The target is a bacterial transcriptional regulator of the Rrf2 family: MRISSKGDYGLRALFDLAQRYGEGPIQSEAIAIRQGIPVNYLNQLLITLRRAGLVESLRGPQGGHLLARSPESITLLEVLTVLEGPILPAEGGRDDLQPTEPSDRAVIDEIWSELRTTIERRLAAITLDDLCQRKRSQDGTVMYYI

The starting binder is an antibody Fv with heavy and light variable domains: VH: QVQLQESGPGLVKPSETLSLTCTVSGFSVGDANLHWVRQAPGKGLEWLGVIYILRITEYNTPFTSRLTISVDTSKNQFSLKLSSVTAADTAVYYCARSSLHAFDHWGQGTLVTVSS VL: EIVLTQSPDFQSVTPKEKVTITCRASQSIRGDLHWYQQKPDQSPKLLIKHANTLESGIPSRFSGSGSGTDFTLTINSLEAEDAATYYCQQWYRDILTFGQGTKLEIK

Structure prediction before any mutation:
């Protein structure tokens, strides 16, 4: 399974916002520089993320972008669904295939359904806050009084 | 231009369901995060919950079993239902809009009294 | 849940004096702290957002400062119309909370 450029850049943008959550609105140019995202593409992604209710935005010098909800309430499943659509569209994604025996199709479809459920459960268990915690652990720095 | 206005009964009997509607103008209910906040007489502000742009809801902990917030985009309204009310639910109820985590617009408030 | 504790609960003040109200969070909320003014029988009014950003149309005698857990609202040269109850608010985690309020009265 591969994540598109949209999924990758969108996740980078949301992770950047999550790491700075609570610091007030963040300018898109700053996100673009830190994350290596083309700024015009990032601006289009932020529109998509705003419409999906993951980001709030305000124009002007006192504006910017921030997460609409706290990082611990935003899962990777939600993020990837917004950016990529359904992770494994097993039932509707095979329009180019010839029909097979209905009972054989049901067995095969059951296997795809089980895999989709497993992947979705794993992604639903990982939040943007979990990514932030993992990064703090990698940095090896613990700040007790900030 | 942005306005929110609460409406509903001012008196509700104990154990019944409190039902309020907020009518919104100057923006679409589908484009904003919308909240209910209440204030008991002589007391401070208490957040009840939010309905997000995608109709995801989040409720304050004491209300998770009793509170429902919903939206009607065709009427540009959102609503609150609070079940099994007691005298402790007597308050002025506000609807409000948030932008960047702050409440930039509030309704005028409506007093709801829970009494026999 | 993040508890916001305001100090003082009540303050009687003389016009033209400087007034300071504090808000303390039970855990760090970085800069996600907002201040409201509420006059009797009125809805709350946003004054300061994100700790120190003055809302459009609010007089410059109001200012905010702080980060982390300790925040301050300052009114430089109090005016008679500033008699009101003031609330701080955060939405750093899932549960939004207000401080208990600080009532300012004019001597």
């Amino acid at each position: 399974m591969r994540i598109s450029s949209k999924g990758d850049y969108g996740l980078r943008a949301l992770f950047d916002l999550a790491q700075r959550y609570g610091e007030g609105p963040i300018q898109s140019e700053a996100i673009a520089i830190r994350q290596g995202i083309p700024v015009n593409y990032l601006n289009q992604l932020l529109i998509t993320l705003r419409r999906a209710g993951l980001v709030e935005s305000l124009r002007g010098p006192q504006g910017g972008h921030l997460l609409a909800r706290s990082p611990e309430s935003i899962t990777l499943l939600e993020v990837l669904t917004v950016l990529e659509g359904p992770i494994l569209p097993a039932e509707g994604g095979r329009d180019d295939l010839q029909p097979t025996e209905p009972s054989d199709r049901a067995v095969i479809d059951e296997i795809w359904s089980e895999l989709r459920t497993t992947i979705e459960r794993r992604l639903a268990a990982i939040t943007l806050d979990d990514l932030c915690q993992r990064k703090r652990s990698q940095d090896g720095t613990v700040m007790y009084y900030i | 231009q942005v306005q929110l206005q609460e409406s509903g009964p001012g008196l509700v009997k104990p154990s019944e369901t409190l039902s309020l509607t907020c009518t919104v103008s100057g923006f679409s209910v589908g484009d904003a995060n919308l909240h209910w906040v209440r204030q008991a007489p002589g007391k401070g502000l208490e957040w009840l919950g939010v309905i997000y742009i995608l109709r995801i809801t989040e409720y304050n902990t004491p209300f998770t079993s009793r509170l429902t917030i919903s939206v009607d985009t065709s009427k540009n309204q959102f609503s609150l239902k609070l079940s099994s009310v007691t005298a402790a639910d007597t308050a002025v109820y506000y609807c409000a809009r948030s932008s960047l985590h702050a409440f930039d617009h509030w309704g005028q408030g409506t007093l709801v009294t829970v009494s026999s | 849940e993040i508890v916001l504790t305001q100090s003082p609960d009540f303050q009687s003040v003389t016009p033209k004096e400087k007034v300071t109200i504090t808000c303390r969070a039970s855990q760090s909320i970085r800069g996600d702290l907002h201040w409201y003014q509420q006059k009797p029988d009125q809805s709350p009014k946003l004054l300061i957002k994100h700790a120190n950003t003055l809302e459009s149309g609010i007089p410059s005698r109001f200012s905010g400062s702080g980060s982390g857990t300790d925040f301050t609202l300052t009114i430089n040269s109090l005016e008679a119309e500033d008699a009101a109850t003031y609330y701080c608010q955060q939405w750093y985690r899932d549960i939004l909370t207000f401080g208990q309020g600080t009532k300012l009265e004019i001597k």

The site spans a target loop from Y21 to P25, strand residues including E56, L58 and L66, and a stretch around R69 and E72. Numbering is sequential along each chain, and binder residues are marked heavy or light. All structures and outcomes here come from comparing computed models of the interface, not from measurements. Each variant is made from the template, meaning the best design so far.

Does light Y92->H hurt binding? The tyrosine rests against target Y21 and G22, and its backbone hydrogen-bonds to Y21.

Result: No, predicted binding is essentially unchanged, and the template stays. Histidine loses the hydrogen bond and the G22 contact but still leans on Y21, so a smaller ring may be enough.

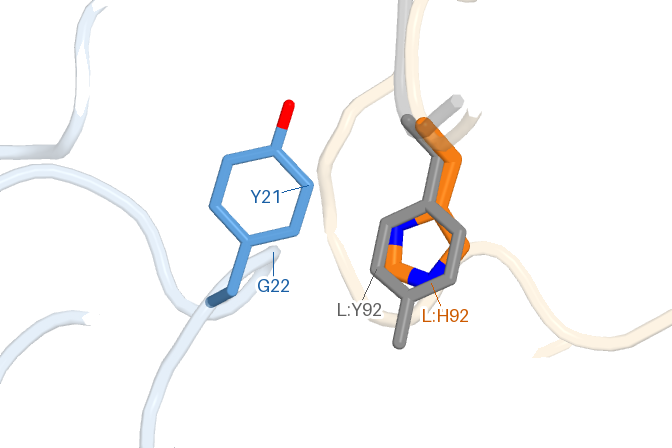
Light Y92->H beside target Y21 and G22, with the old side chain gray, the new one orange and target residues blue. Each close-up shows one of several predicted models, with close polar atoms joined by dashes; the discussion ignores those that don't recur across predictions.

Which way does affinity move with light D32->L? The aspartate shares a backbone-to-backbone hydrogen bond with target G22.

Result: Sharply downward in the prediction, so the mutation is dropped. The complex cannot be modelled reliably. A bulky, oily side chain plausibly fits badly where the two backbones come so close.

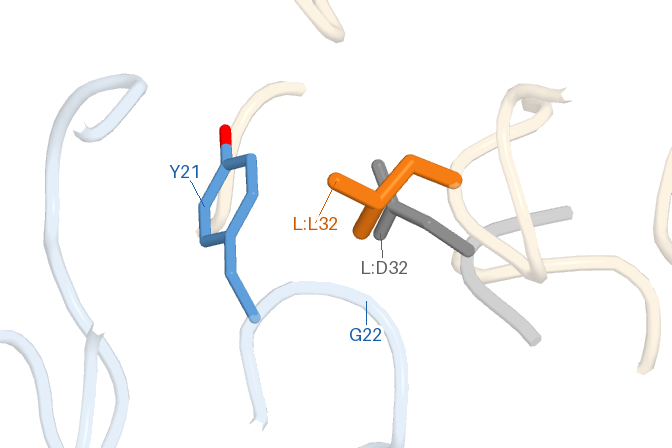
Light D32->L with target Y21 and G22.

How does heavy L100->Y compare with the template? The leucine nestles among target P25, E56, S57, L58 and L66, with a backbone hydrogen bond to E56.

Result: It is predicted to bind far more weakly, and leucine stays. No trustworthy binding arrangement emerges. The likely problem is a large, rigid ring in a space that suits a compact hydrophobic group.

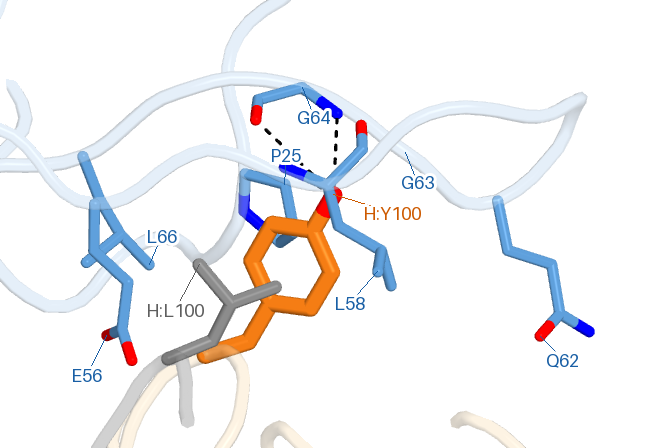
Heavy L100->Y amid target residues including P25, E56, L58 and L66.

Does light G31->K hurt binding? The glycine meets the target through a hydrogen bond between its backbone and that of G22.

Result: No, it helps predicted binding, and this variant becomes the template. Lysine keeps the backbone bond and lies against target E23, as neighboring light R30 now does too. A flexible, positive side chain probably suits this acidic spot, although no new salt bridge appears.

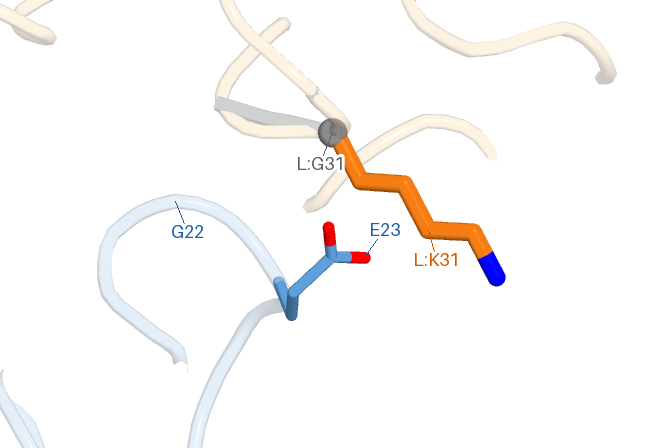
Light G31->K beside target G22 and E23.

Where does affinity go with light R30->T? The arginine hydrogen-bonds to the backbones of target Q19 and Y21, lies along G22 and E23, and forms a salt bridge with E23.

Result: Predicted affinity falls steeply, so arginine is retained. The variant has no dependable placement on the target. Threonine is short and uncharged, and presumably can neither reach those backbone groups nor pair with the glutamate.

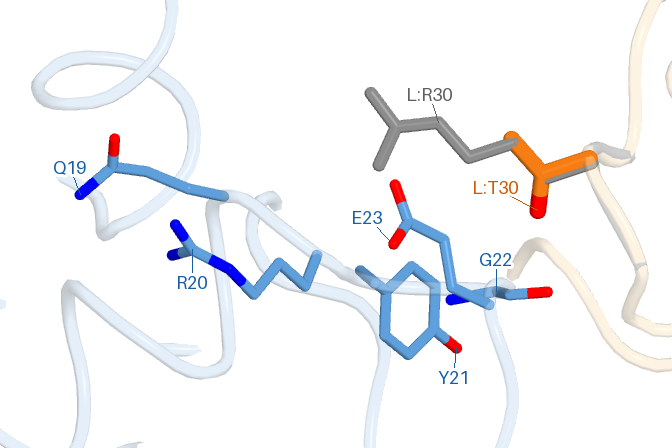
Light R30->T with target Q19 through E23.

How does heavy L100->K bind relative to the template? Here the leucine again touches target P25, E56, S57, L58 and L66.

Result: Modelled binding is much weaker, and the template is unchanged. The docking is too uncertain to interpret. Lysine could in principle pair with target E56, but burying a charge among proline and leucines probably costs more than that would repay.

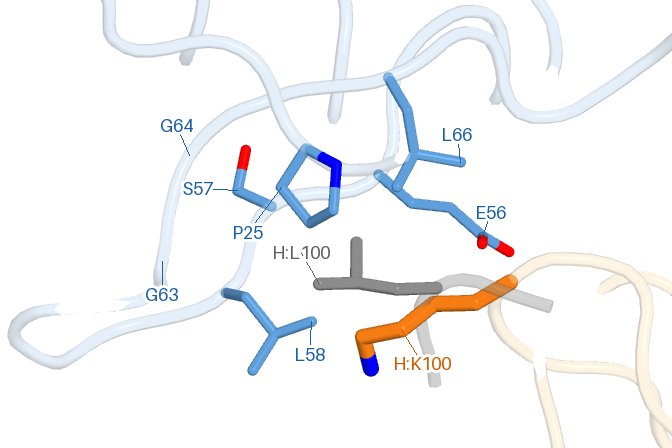
Heavy L100->K among target residues including P25, E56, S57, L58 and L66.

Does light Y92->S hurt binding? The template's tyrosine contacts target Y21 and G22 and makes a backbone hydrogen bond to Y21.

Result: Yes, it hurts predicted binding, so tyrosine stays. Serine only grazes Y21, and light R93 no longer lies against target E72. New contacts from heavy I56 and H101 apparently do not compensate. Since histidine is tolerated, the missing ring is the likely cause.

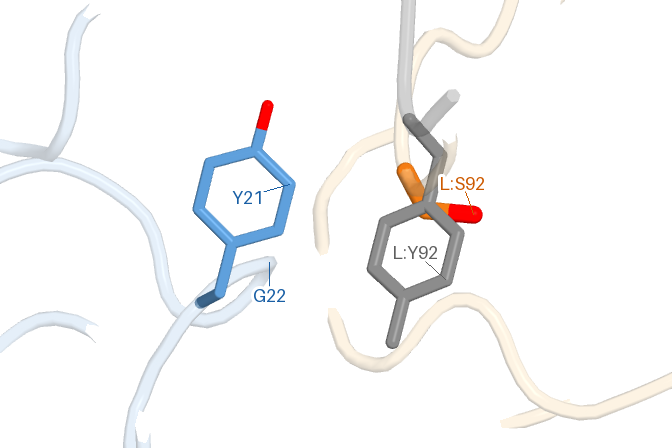
Light Y92->S next to target Y21 and G22.

Which direction does affinity take with light Y92->F? This removes only the hydroxyl from the tyrosine lying on target Y21 and G22.

Result: Computed affinity stays about where it is, and so does the template. Phenylalanine reproduces both the packing and the backbone hydrogen bond. Together, the variants here suggest that the ring matters and the hydroxyl is dispensable.

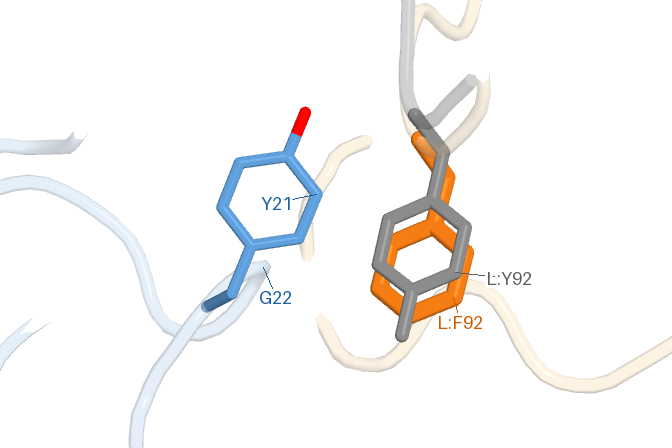
Light Y92->F next to target Y21 and G22.

How does light K31->H fare against the template? The lysine bonds backbone to backbone with target G22 and rests on E23.

Result: It is predicted to bind more weakly and is set aside. Histidine keeps both contacts and even adds a hydrogen bond to E23, so the contacts do not explain the decline. Losing a full positive charge near the glutamate might, as histidine is mostly neutral.

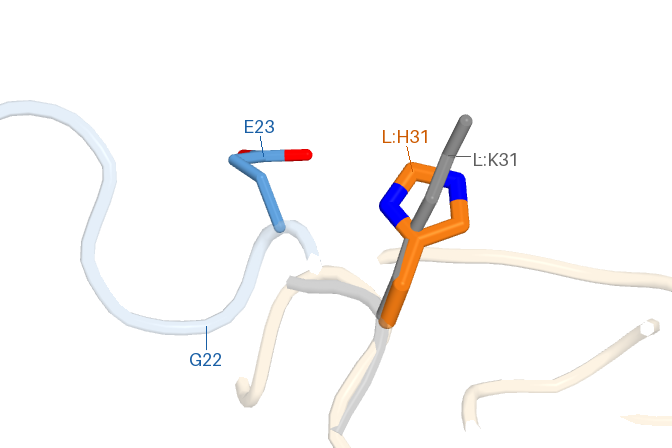
Light K31->H with target G22 and E23.

Does heavy Y52->G hurt binding? The tyrosine sits against target R69.

Result: No, modelled binding is about the same, and the template keeps its tyrosine. Glycine makes no lasting contact with the target, which suggests that this packing contributes little. A visible contact is not always an important one.

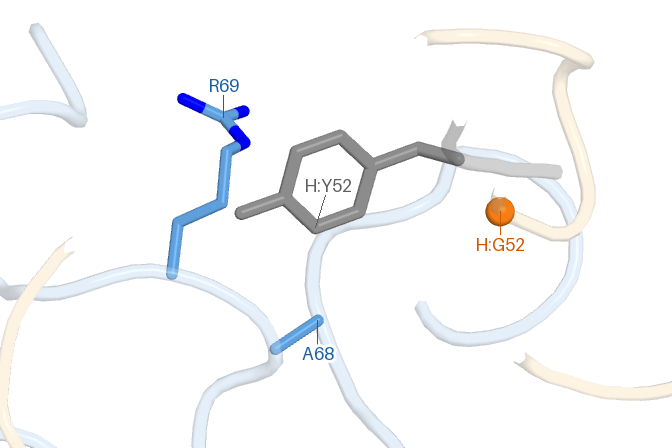
Heavy Y52->G near target A68 and R69.

Which way does affinity shift with light H50->V? The histidine lies over target G24 and P25.

Result: Far downward, by prediction, so histidine remains. No convincing complex is obtained. A flat ring can settle closely against glycine and proline, and short, branched valine probably cannot cover the same surface.

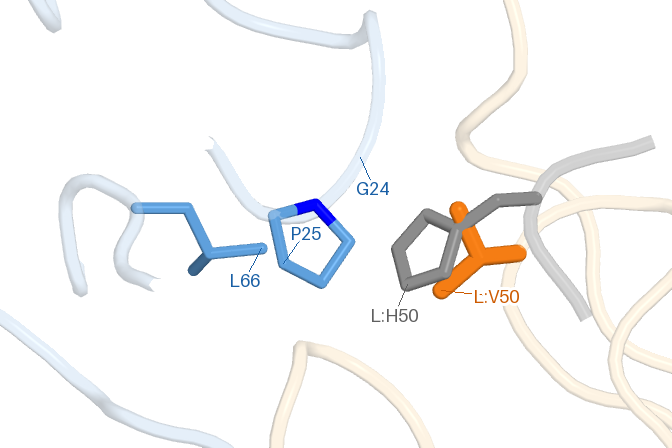
Light H50->V with target G24, P25 and L66.

How does light K31->Y compare with the template? The lysine touches target E23 while its backbone bonds to that of G22.

Result: Its expected binding is weaker, and lysine stays. Tyrosine preserves both contacts, but light D32 loses its backbone bond to G22, while heavy H101 gains one to target E56. As with histidine, a stiff, neutral ring seems a poorer partner for E23 than a flexible, positive chain.

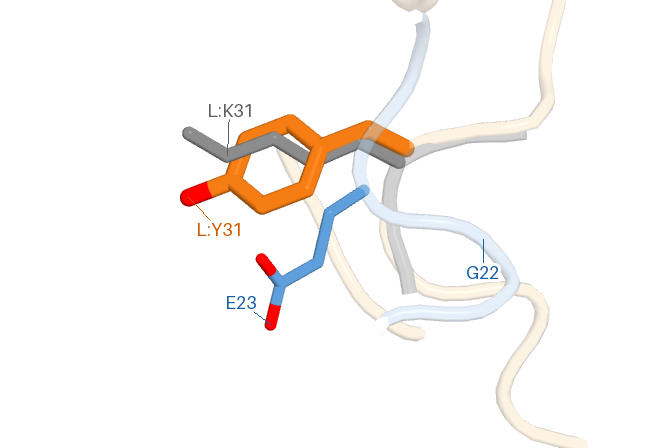
Light K31->Y beside target G22 and E23.

Does light D32->S hurt binding? The aspartate's link to the target is its backbone hydrogen bond with G22.

Result: No, predicted binding improves, and the variant becomes the template, with light K31 still in place. Serine keeps the backbone bond. Elsewhere, heavy I53 meets target G53 and heavy H101 hydrogen-bonds to the backbone of target A68, while light K49 loses a bond to target Q62. Given the leucine result, this position probably prefers something small, polar and uncharged.

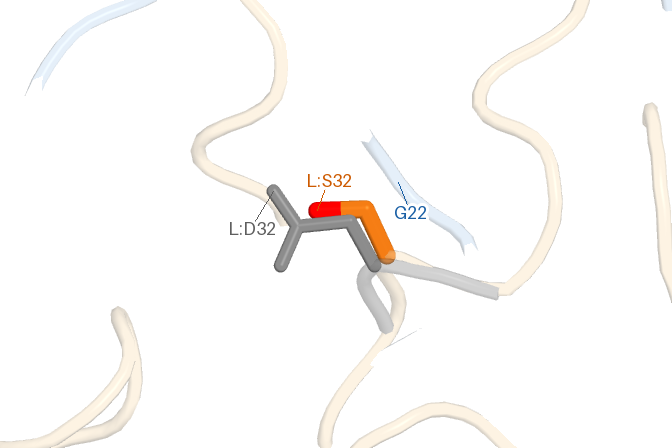
Light D32->S with target G22.

Where does affinity move with heavy I56->R? The isoleucine has no consistent contact with the target.

Result: Upward in the prediction, and the mutation joins the template. Arginine reaches target R69 and lies against it, bringing like charges close together. Arginines can stack through their flat ends, so added packing may outweigh the repulsion, but that explanation is tentative.

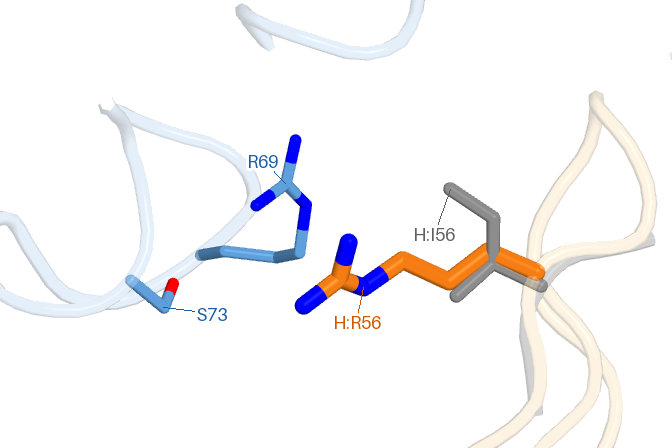
Heavy I56->R near target R69 and S73.

The best design overall combines light G31->K, light D32->S and heavy I56->R. It is predicted to bind far better than the start, with a confidently modelled interface.

Its sequence is: VH: QVQLQESGPGLVKPSETLSLTCTVSGFSVGDANLHWVRQAPGKGLEWLGVIYILRRTEYNTPFTSRLTISVDTSKNQFSLKLSSVTAADTAVYYCARSSLHAFDHWGQGTLVTVSS VL: EIVLTQSPDFQSVTPKEKVTITCRASQSIRKSLHWYQQKPDQSPKLLIKHANTLESGIPSRFSGSGSGTDFTLTINSLEAEDAATYYCQQWYRDILTFGQGTKLEIK

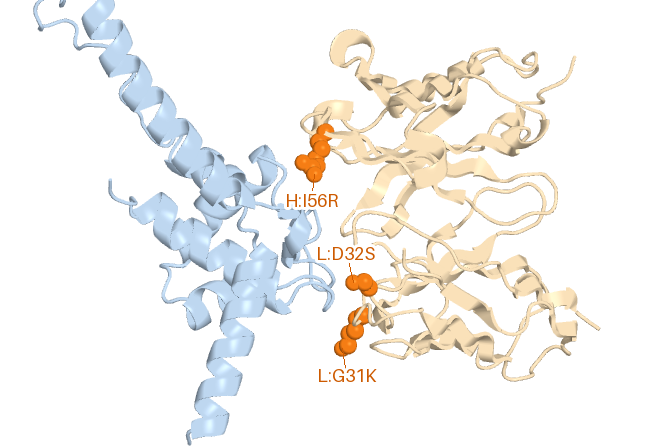
The whole final complex, with the target pale blue, the binder pale orange and the side chains that differ from the start as orange spheres.

The predictions favor a light chain that closely follows the target loop from Y21 to P25. That means arginine at light 30 to reach the target backbone and E23, lysine at light 31 beside the same glutamate, and a small polar residue at light 32, where serine in the final model also bonds to G22 through its side chain. Flat rings suit light 50, where histidine covers target G24 and P25, and light 92, where tyrosine, phenylalanine and histidine all serve against target Y21.

On the heavy chain, the models favor a compact hydrophobic leucine at 100, among target P25, L58 and L66, and arginine at 56 against target R69, while the ring at heavy 52 appears optional. They argue against a large ring or a positive charge at heavy 100, short replacements at light 30, 50 or 92, rings in place of lysine at light 31, and hydrophobic bulk at light 32.